Side-chain swaps in a minibinder against a head-tail connector protein

The target was a head-tail connector protein from Pumilibacteraceae.

Target sequence: MISLQETKEFLRVDDDTEDALISSLIVTAKVLVEDVLRRPLADFDRIPEPIYQAMLIVTATLYEERQVSKDKSGVSVTDTLDMIRRMLFAYRKGAF

Starting binder sequence: GDEDDEDDEELLRQIEGLEREMESASRLIQRLIQIIEDDDDGDDDDSELAKRLREAKEETEKRFKAKIRRLRRELERRRARRRRRRRR

The two are predicted to dock like this:
Amino acid sequence: MISLQETKEFLRVDDDTEDALISSLIVTAKVLVEDVLRRPLADFDRIPEPIYQAMLIVTATLYEERQVSKDKSGVSVTDTLDMIRRMLFAYRKGAF
Amino acid sequence: GDEDDEDDEELLRQIEGLEREMESASRLIQRLIQIIEDDDDGDDDDSELAKRLREAKEETEKRFKAKIRRLRRELERRRARRRRRRRR
């Protein structure tokens, strides 16, 4: 699991008022990244840097879309996941 | 007094903020679930992802509700103390 503090630094968030929100978005990002990998993050003793970066990128996308109108919500996330699929291909379960 | 009123107002603002944040996060996760289910051709992988996202949505709501409950209890404790002091 990625660090809340490092995630806040990535998002440029300086205070603690959104810690509950950001923690929840990290959990959602974990679900999405594990789906891309087709394996749990717990499989890794130490999260590889590309997976760590993917976690940060997905969390940031969710953070930016949290206040977007209902009609637009979620679209950037699916685009981001397409990019993450290409970035993390070598880490997927069953990859050659 | 005035200090007590300002402290209560701050707690109320925090509660309202958490409620708005919870609704926004829950709505976003629900929209993602809907996108996945709209694209689902009966693929078991998509059904499992939607299930995991529903679990994340429930966990999100649980965490927010716990924080909101703690703040509401603190507010009630402060109000109860003030009522006892006024009756003295």
């Amino acid at each position: 699991m990625i660090s809340l503090q490092e995630t806040k630094e990535f998002l440029r968030v300086d205070d603690d008022t959104e810690d509950a929100l950001i923690s929840s978005l990290i959990v959602t990002a974990k679900v999405l990244v594990e789906d891309v990998l087709r394996r749990p993050l717990a499989d890794f003793d130490r999260i590889p840097e590309p997976i760590y970066q993917a976690m940060l990128i997905v969390t940031a996308t969710l953070y930016e879309e949290r206040q977007v109108s209902k009609d637009k919500s979620g679209v950037s996330v699916t685009d981001t996941l397409d990019m993450i699929r290409r970035m993390l291909f070598a880490y997927r379960k069953g990859a050659f | 007094g005035d200090e007590d009123d300002e402290d209560d107002e701050e707690l109320l603002r925090q509660i309202e903020g958490l409620e708005r944040e919870m609704e926004s996060a829950s709505r976003l996760i629900q929209r993602l679930i809907q996108i996945i289910e709209d694209d689902d051709d009966g693929d078991d992988d998509d059904s499992e992802l939607a299930k995991r996202l529903r679990e994340a949505k429930e966990e999100t709501e649980k965490r927010f509700k716990a924080k909101i409950r703690r703040l509401r209890r603190e507010l009630e404790r402060r109000r109860a103390r003030r009522r006892r002091r006024r009756r003295r």

All structures, and whether each change favored binding, were predicted by computation and not checked experimentally.

The first step made the binder swaps Glu21→Arg and Asp45→Tyr. Glu21, on the first helix, lay against target Leu21 near the like-charged Glu18, while Asp45, on the second, grazed target Asp35 and Arg38. The pair was predicted to bind worse, so the starting design remained the current lead. Arg21 touched target Glu18 and Leu21, and Tyr45 met target Glu34, Asp35 and Arg38. Binder Asp43 and Asp46 gained salt bridges to target Arg38, but Asp46 also approached target Asp35, a possible source of repulsion.

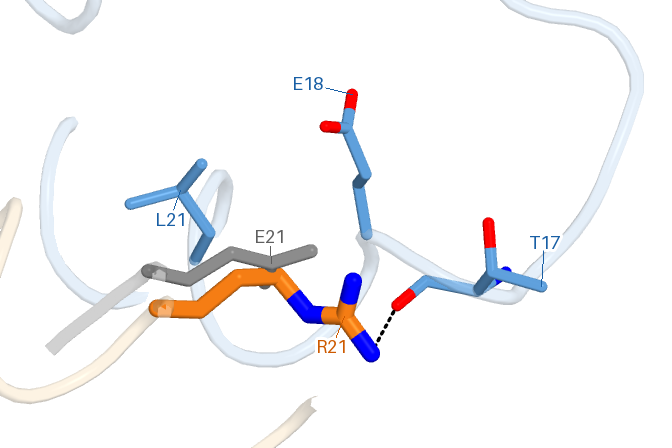
Glu21→Arg near target Glu18 and Leu21, with the old side chain gray, the new one orange and target residues blue. The close-ups each come from a single predicted structure, whose polar contacts are dashed; the text follows the consensus of the predictions, so the two can differ.

The second step combined Ala25→Leu, Leu28→Tyr and Arg31→Leu on the first helix. Ala25 grazed target Leu21, Leu28 rested on target Leu62 and Glu65, and Arg31 touched target Ser73. The set was computed to be strongly unfavorable and was dropped. The binder could not be placed reliably, perhaps because the larger side chains at 25 and 28 crowded the interface.

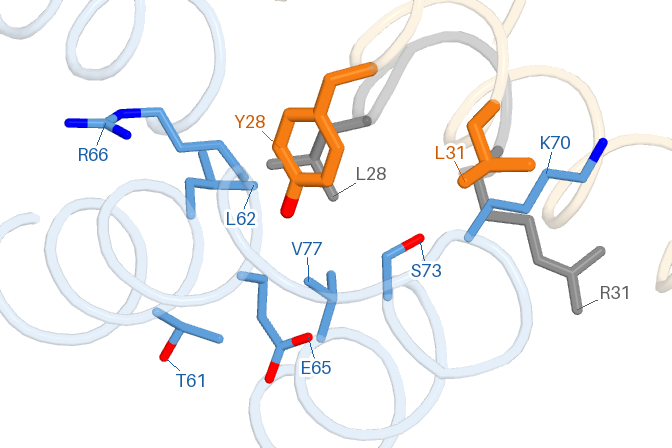
Leu28→Tyr and Arg31→Leu near target Leu62, Glu65 and Ser73.

Next came Arg63→Ile and Arg87→Asn on the second helix. Arg63 brushed target Ser23, Ser24 and Val27, while Arg87 had no stable partner. This design was superior by the score and became the current lead. Neither new residue made a lasting target contact, so the contacts did not explain the gain.

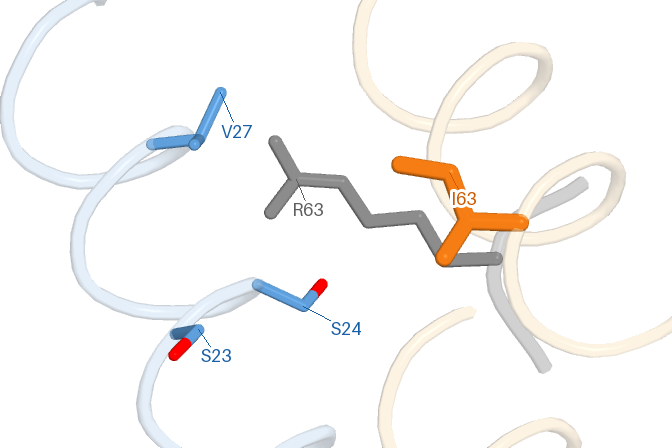
Arg63→Ile beside target Ser23, Ser24 and Val27.

Step four made Arg31→Ala, Leu49→Glu and Arg52→Gln. Arg31 hydrogen-bonded to the backbone of target Ser73, Leu49 touched target Asp35, and Arg52 lay on target Val31 with a salt bridge to Glu34. The swaps were expected to hurt badly and were discarded. No dependable complex emerged. Removing both arginines' polar contacts while placing a carboxylate beside an acidic patch was a plausible cause.

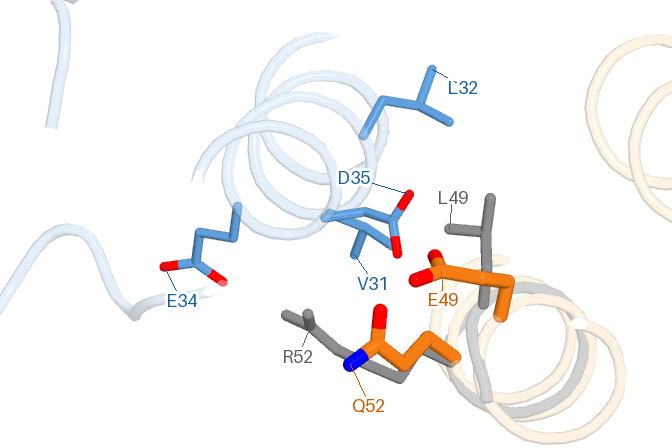
Leu49→Glu and Arg52→Gln laid onto the earlier design's pose, near target Val31, Glu34 and Asp35.

Step five introduced Glu21→Lys, Ile35→Gly and Thr60→Asn. Glu21 touched target Leu21, Ile35 covered target Gly74, and Thr60 hydrogen-bonded to target Ser24. The variant was far inferior by the score and was set aside. Its placement was uncertain. Glycine removes a nonpolar side chain and destabilizes helices, which may have contributed.

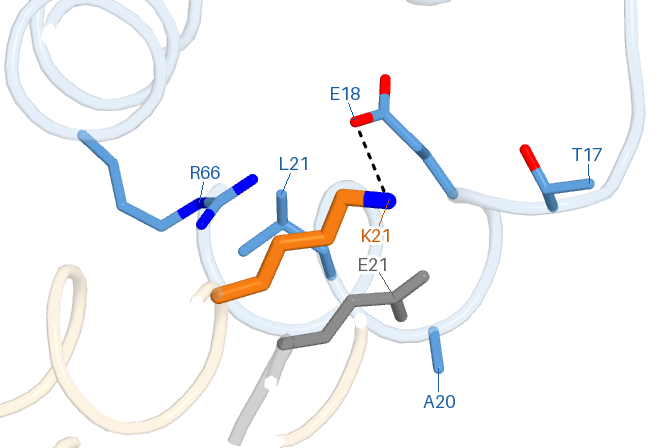
Glu21→Lys near target Thr17, Glu18 and Leu21.

The sixth step paired Ser24→Gln with Ser47→Glu. Binder Ser24 only just reached target Arg66, and Ser47 had no stable partner. Predicted to bind better, this design became the current lead. The longer Gln24 settled against target Arg66, a likely source of the gain since Glu47 made no lasting contact. Binder Glu21 also gained a hydrogen bond to the backbone of target Leu21, although binder Phe64 lost touch with that leucine.

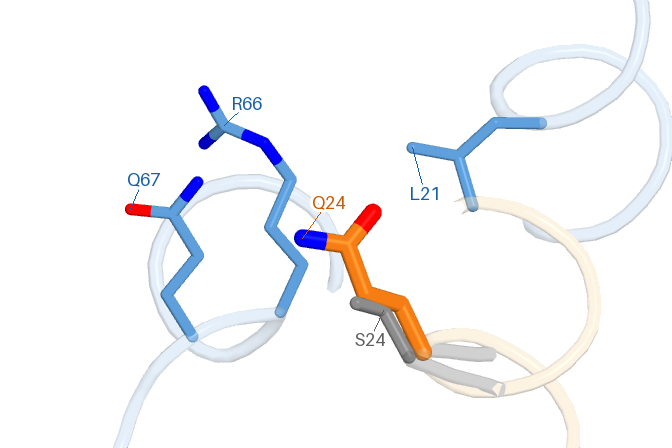
Ser24→Gln near target Leu21, Arg66 and Gln67.

Step seven tried Gln24→Asn, Leu53→Asp and Lys67→Phe. Gln24 touched target Arg66, Leu53 sat on target Val31 and Leu32, and Lys67 met target Ala20. The combination was computed to be highly unfavorable and was rejected. No reliable binding mode was found, possibly because aspartate put a charge against a nonpolar patch.

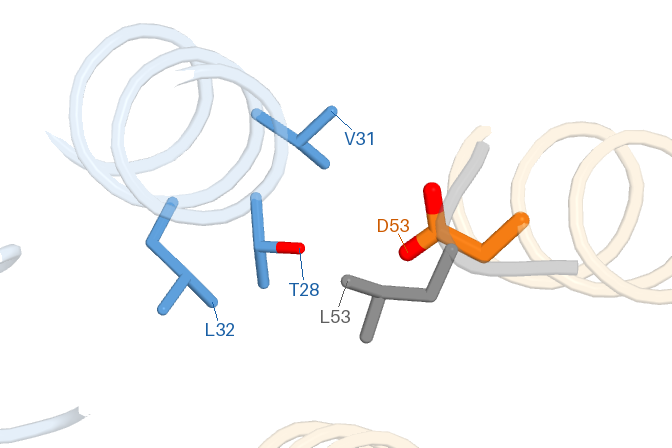
Leu53→Asp laid onto the earlier design's pose, near target Thr28, Val31 and Leu32.

The eighth step made Glu21→Arg, Ala25→Phe and Ile35→His. Glu21 hydrogen-bonded to target Leu21, Ala25 grazed target Leu21 and Ser24, and Ile35 covered target Gly74. These swaps were expected to hurt and were not kept. Arg21 formed a salt bridge with target Glu18, Phe25 met target Ser24 and Leu25, and His35 hydrogen-bonded to target Thr78, while binder Thr60 lost its hydrogen bond. The bulky ring may have shifted the helices enough to outweigh the new contacts.

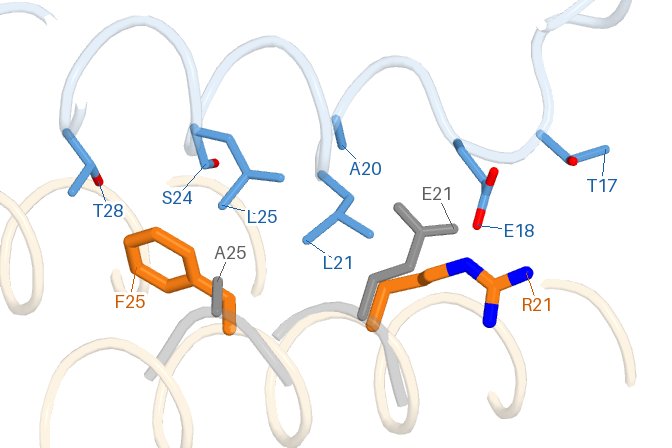
Glu21→Arg and Ala25→Phe near target Glu18, Leu21, Ser24 and Leu25.

In step nine, Glu3→Pro and Gly17→Lys on the first helix and Gly42→Phe in the loop replaced residues without stable target contacts. The result was superior by the score and became the current lead. Only Lys17 engaged the target, lying against Thr17 and hydrogen-bonding to its backbone. This contact, or a steadier helix without glycine, may have offset hydrogen bonds lost by binder Glu21 and Thr60.

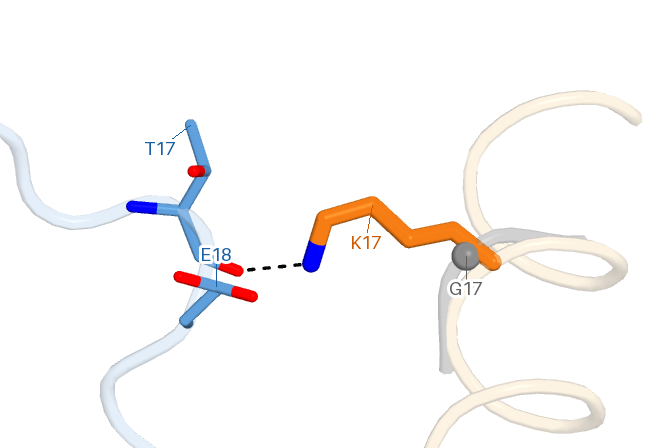
Gly17→Lys beside target Thr17 and Glu18.

Step ten combined Gln14→Phe and Asp45→Arg. Gln14 had no stable partner, whereas Asp45 formed a salt bridge with target Arg38. Predicted binding was about the same, and the current lead stood. Phe14 took over the nonpolar contact with target Thr17 from binder Lys17, and Arg45 paired with target Asp35 but neared the like-charged Arg38. One set of contacts had apparently been traded for another.

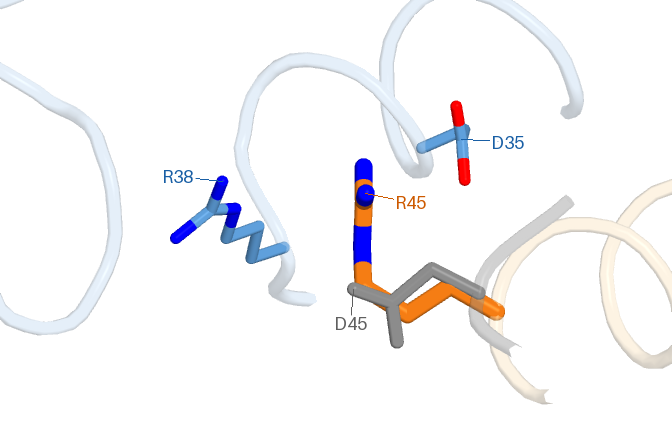
Asp45→Arg near target Asp35 and Arg38.

The eleventh step paired Ile35→Met with Asp45→Arg. Ile35 now skimmed target Val75 and Thr78, and Asp45 held its salt bridge to target Arg38. The pair was computed to be roughly neutral and was not adopted. Met35 reached target Gly74 and binder Thr60 regained its hydrogen bond, but Arg45 faced target Arg38 and binder Leu28 left target Glu65. These effects may have cancelled.

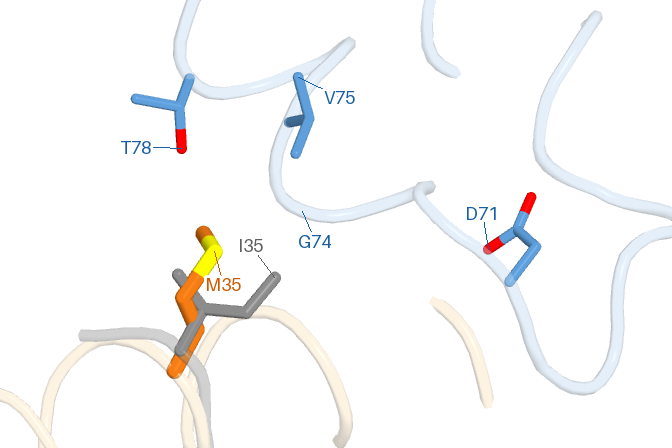
Ile35→Met near target Gly74, Val75 and Thr78.

Step twelve made Glu21→Val, Arg27→Gln and Leu28→Val. Glu21 lay on target Leu21 near Glu18, Arg27 grazed target Arg66, and Leu28 rested on target Leu62 and Glu65. The variant was predicted to bind far worse and was dropped. Val21 touched target Ala20 and Leu21, Gln27 brushed target Val68, and Val28 met target Leu25, Leu62 and Arg66. The contacts did not explain so large a loss, but two β-branched valines may have weakened the helix.

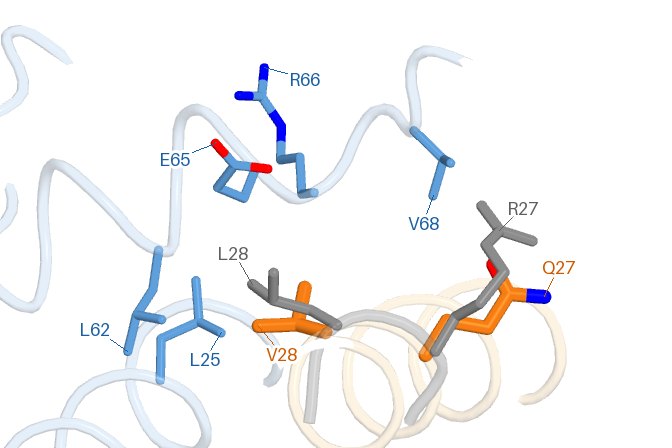
Leu28→Val and Arg27→Gln near target Leu25, Leu62, Arg66 and Val68.

Ala25→Lys and Arg27→Leu followed. Ala25 lightly touched target Leu21 and Ser24, as Arg27 did target Arg66. Much inferior by the score, the pair was discarded. Lys25 pressed against target Ser24 and Leu25, Leu27 had no stable partner, and binder Gln24 lost target Arg66. A long, charged side chain probably fitted poorly in the tight, largely nonpolar space around position 25.

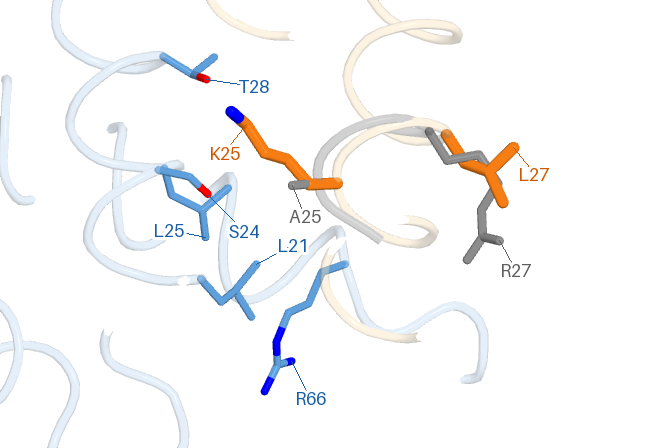
Ala25→Lys and Arg27→Leu near target Ser24, Leu25 and Arg66.

Step fourteen introduced Glu16→Arg, Gln24→Trp and Arg77→Ala. Of the old residues, only Gln24 steadily touched the target, at Arg66. The swaps were expected to help, and the design became the current lead. Trp24 spanned target Leu21, Leu25, Glu65 and Arg66, while Arg16 and Ala77 made no lasting contact. Binder Glu59 gained target Val27 and binder Ile63 gained target Ala20 and Ser24, though binder Lys17 and Leu53 lost some packing. Burial of nonpolar surface under the broad indole ring was the likeliest explanation.

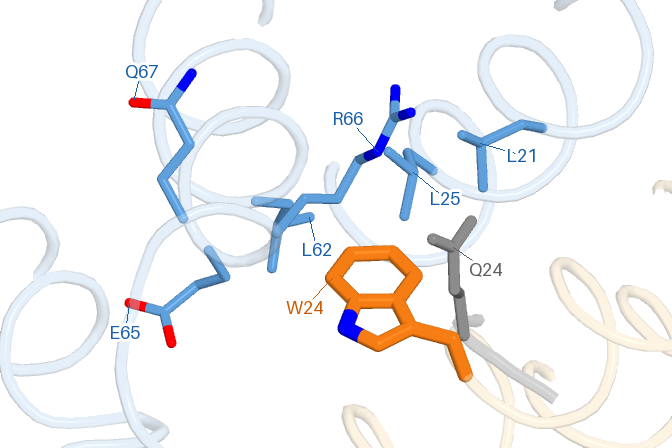
Gln24→Trp among target Leu21, Leu25, Glu65 and Arg66.

The fifteenth step made Gln14→Phe, Trp24→Gln and Ile35→Met. Gln14 was unengaged, Trp24 covered its patch, and Ile35 touched target Gly74. The set was computed to be unfavorable and was rejected. Phe14 met target Thr17 and Met35 kept target Gly74, but Gln24 retained only target Arg66, and binder Glu59 and Ile63 lost their contacts. Losing tryptophan was the probable cause, since the other swaps had appeared in neutral steps.

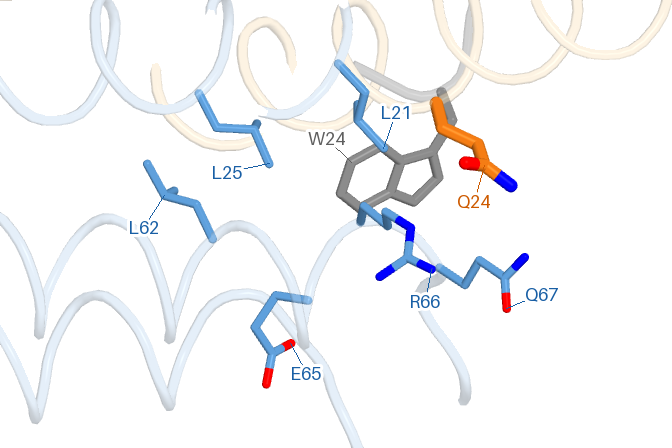
Trp24→Gln among target Leu21, Leu25, Glu65 and Arg66.

Step sixteen paired Asp45→Arg with Thr60→Ala. Asp45 now only grazed target Asp35 and Arg38, and Thr60 rested on target Ser24. The variant was about level by the score, leaving the current lead in place. Arg45 sat near target Arg38, Ala60 kept target Ser24, and binder Ile63 and Phe64 gained target Ser23 and Ser24, respectively. The threonine hydroxyl therefore seemed dispensable.

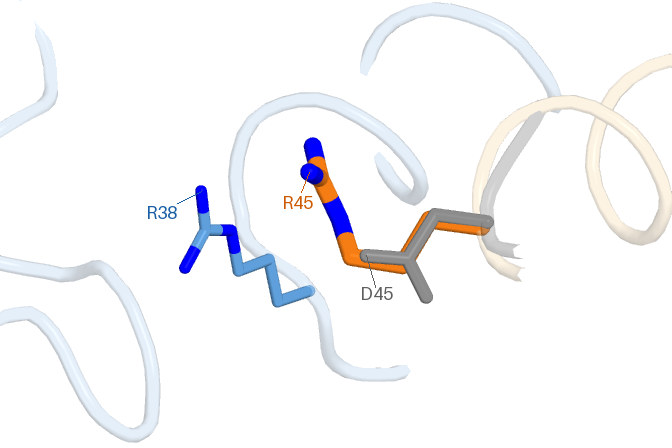
Asp45→Arg beside target Arg38.

Step seventeen combined Trp24→Gln, Ile35→Met and Asp41→Val. Trp24 spanned target Leu21, Leu25, Glu65 and Arg66, Ile35 touched target Gly74, and Asp41 in the loop had no stable partner. This design was predicted to bind worse and was not kept. Gln24 held only target Arg66, Met35 stayed on target Gly74, and Val41 remained unengaged. Binder Leu28 and Arg31 lost target Glu65 and Ser73, respectively. The result again suggested that the indole mattered.

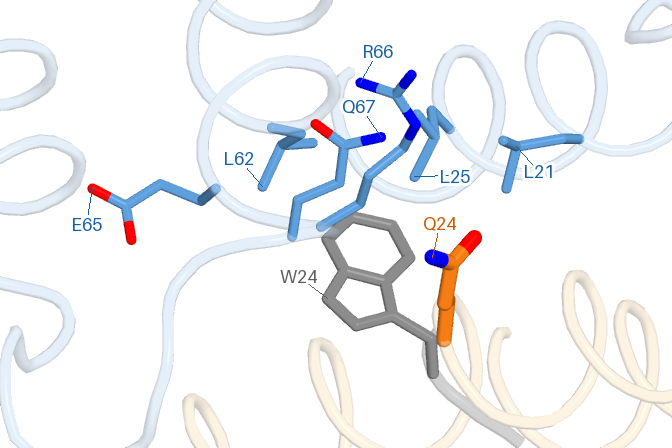
Trp24→Gln near target Leu21, Leu25, Leu62 and Arg66.

Step eighteen made Gly1→Ser, Gln14→Phe and Ala25→Val. Gly1 and Gln14 lacked stable contacts, and Ala25 grazed target Leu21 and Ser24. The swaps were expected to make little difference and were not adopted. Ser1 stayed unengaged, Phe14 met target Thr17, and Val25 reached target Leu25. Binder Leu53 regained target Leu32, but contacts lost by binder Glu59 and Ile63 may have offset these gains.

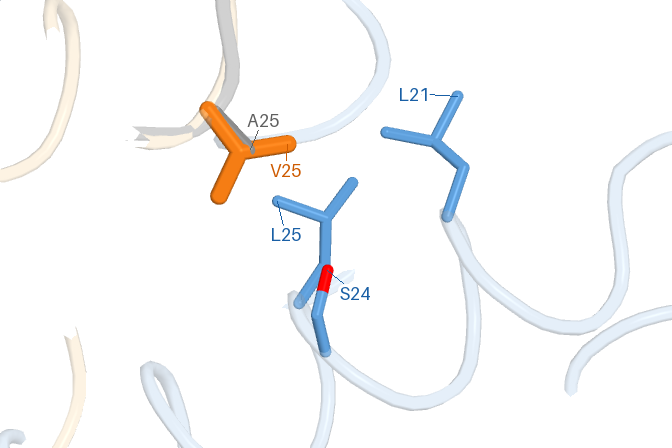
Ala25→Val near target Leu21, Ser24 and Leu25.

The best design was that of step fourteen, which had a confidently modelled interface and was predicted to bind far better than the start. It carried Glu3→Pro, Glu16→Arg, Gly17→Lys, Ser24→Trp, Gly42→Phe, Ser47→Glu, Arg63→Ile, Arg77→Ala and Arg87→Asn.

Final binder sequence: GDPDDEDDEELLRQIRKLEREMEWASRLIQRLIQIIEDDDDFDDDDEELAKRLREAKEETEKIFKAKIRRLRRELEARRARRRRRRNR

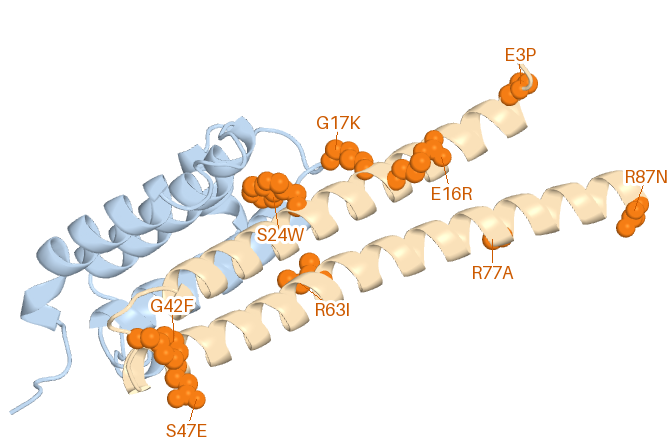
The final complex, with the target pale blue, the binder pale orange and side chains that differ from the start as orange spheres.

On the binder's first helix, the predictions favored a large aromatic residue at 24, covering target Leu21, Leu25, Glu65 and Arg66. Aliphatic residues at 28, 32 and 35 covered target Leu62, Val77 and Gly74, and the long hydrogen-bond donors Lys17 and Arg31 reached the target backbone at Thr17 and Ser73. On the second helix, the favored design placed Leu49 against target Asp35, nonpolar Leu53, Ile63 and Phe64 along target Val31, Ser24, Ala20 and Leu21, and the positive Arg52 opposite target Glu34. Either threonine or alanine served at 60.

The predictions disfavored designs with large side chains at binder position 25, acids at 49 or 53, glycine at 35, or replacements for Glu21, Arg27, Leu28 or Arg31, even where a swap relieved an apparent charge clash. Because these swaps always came with others, each individual preference remained an inference.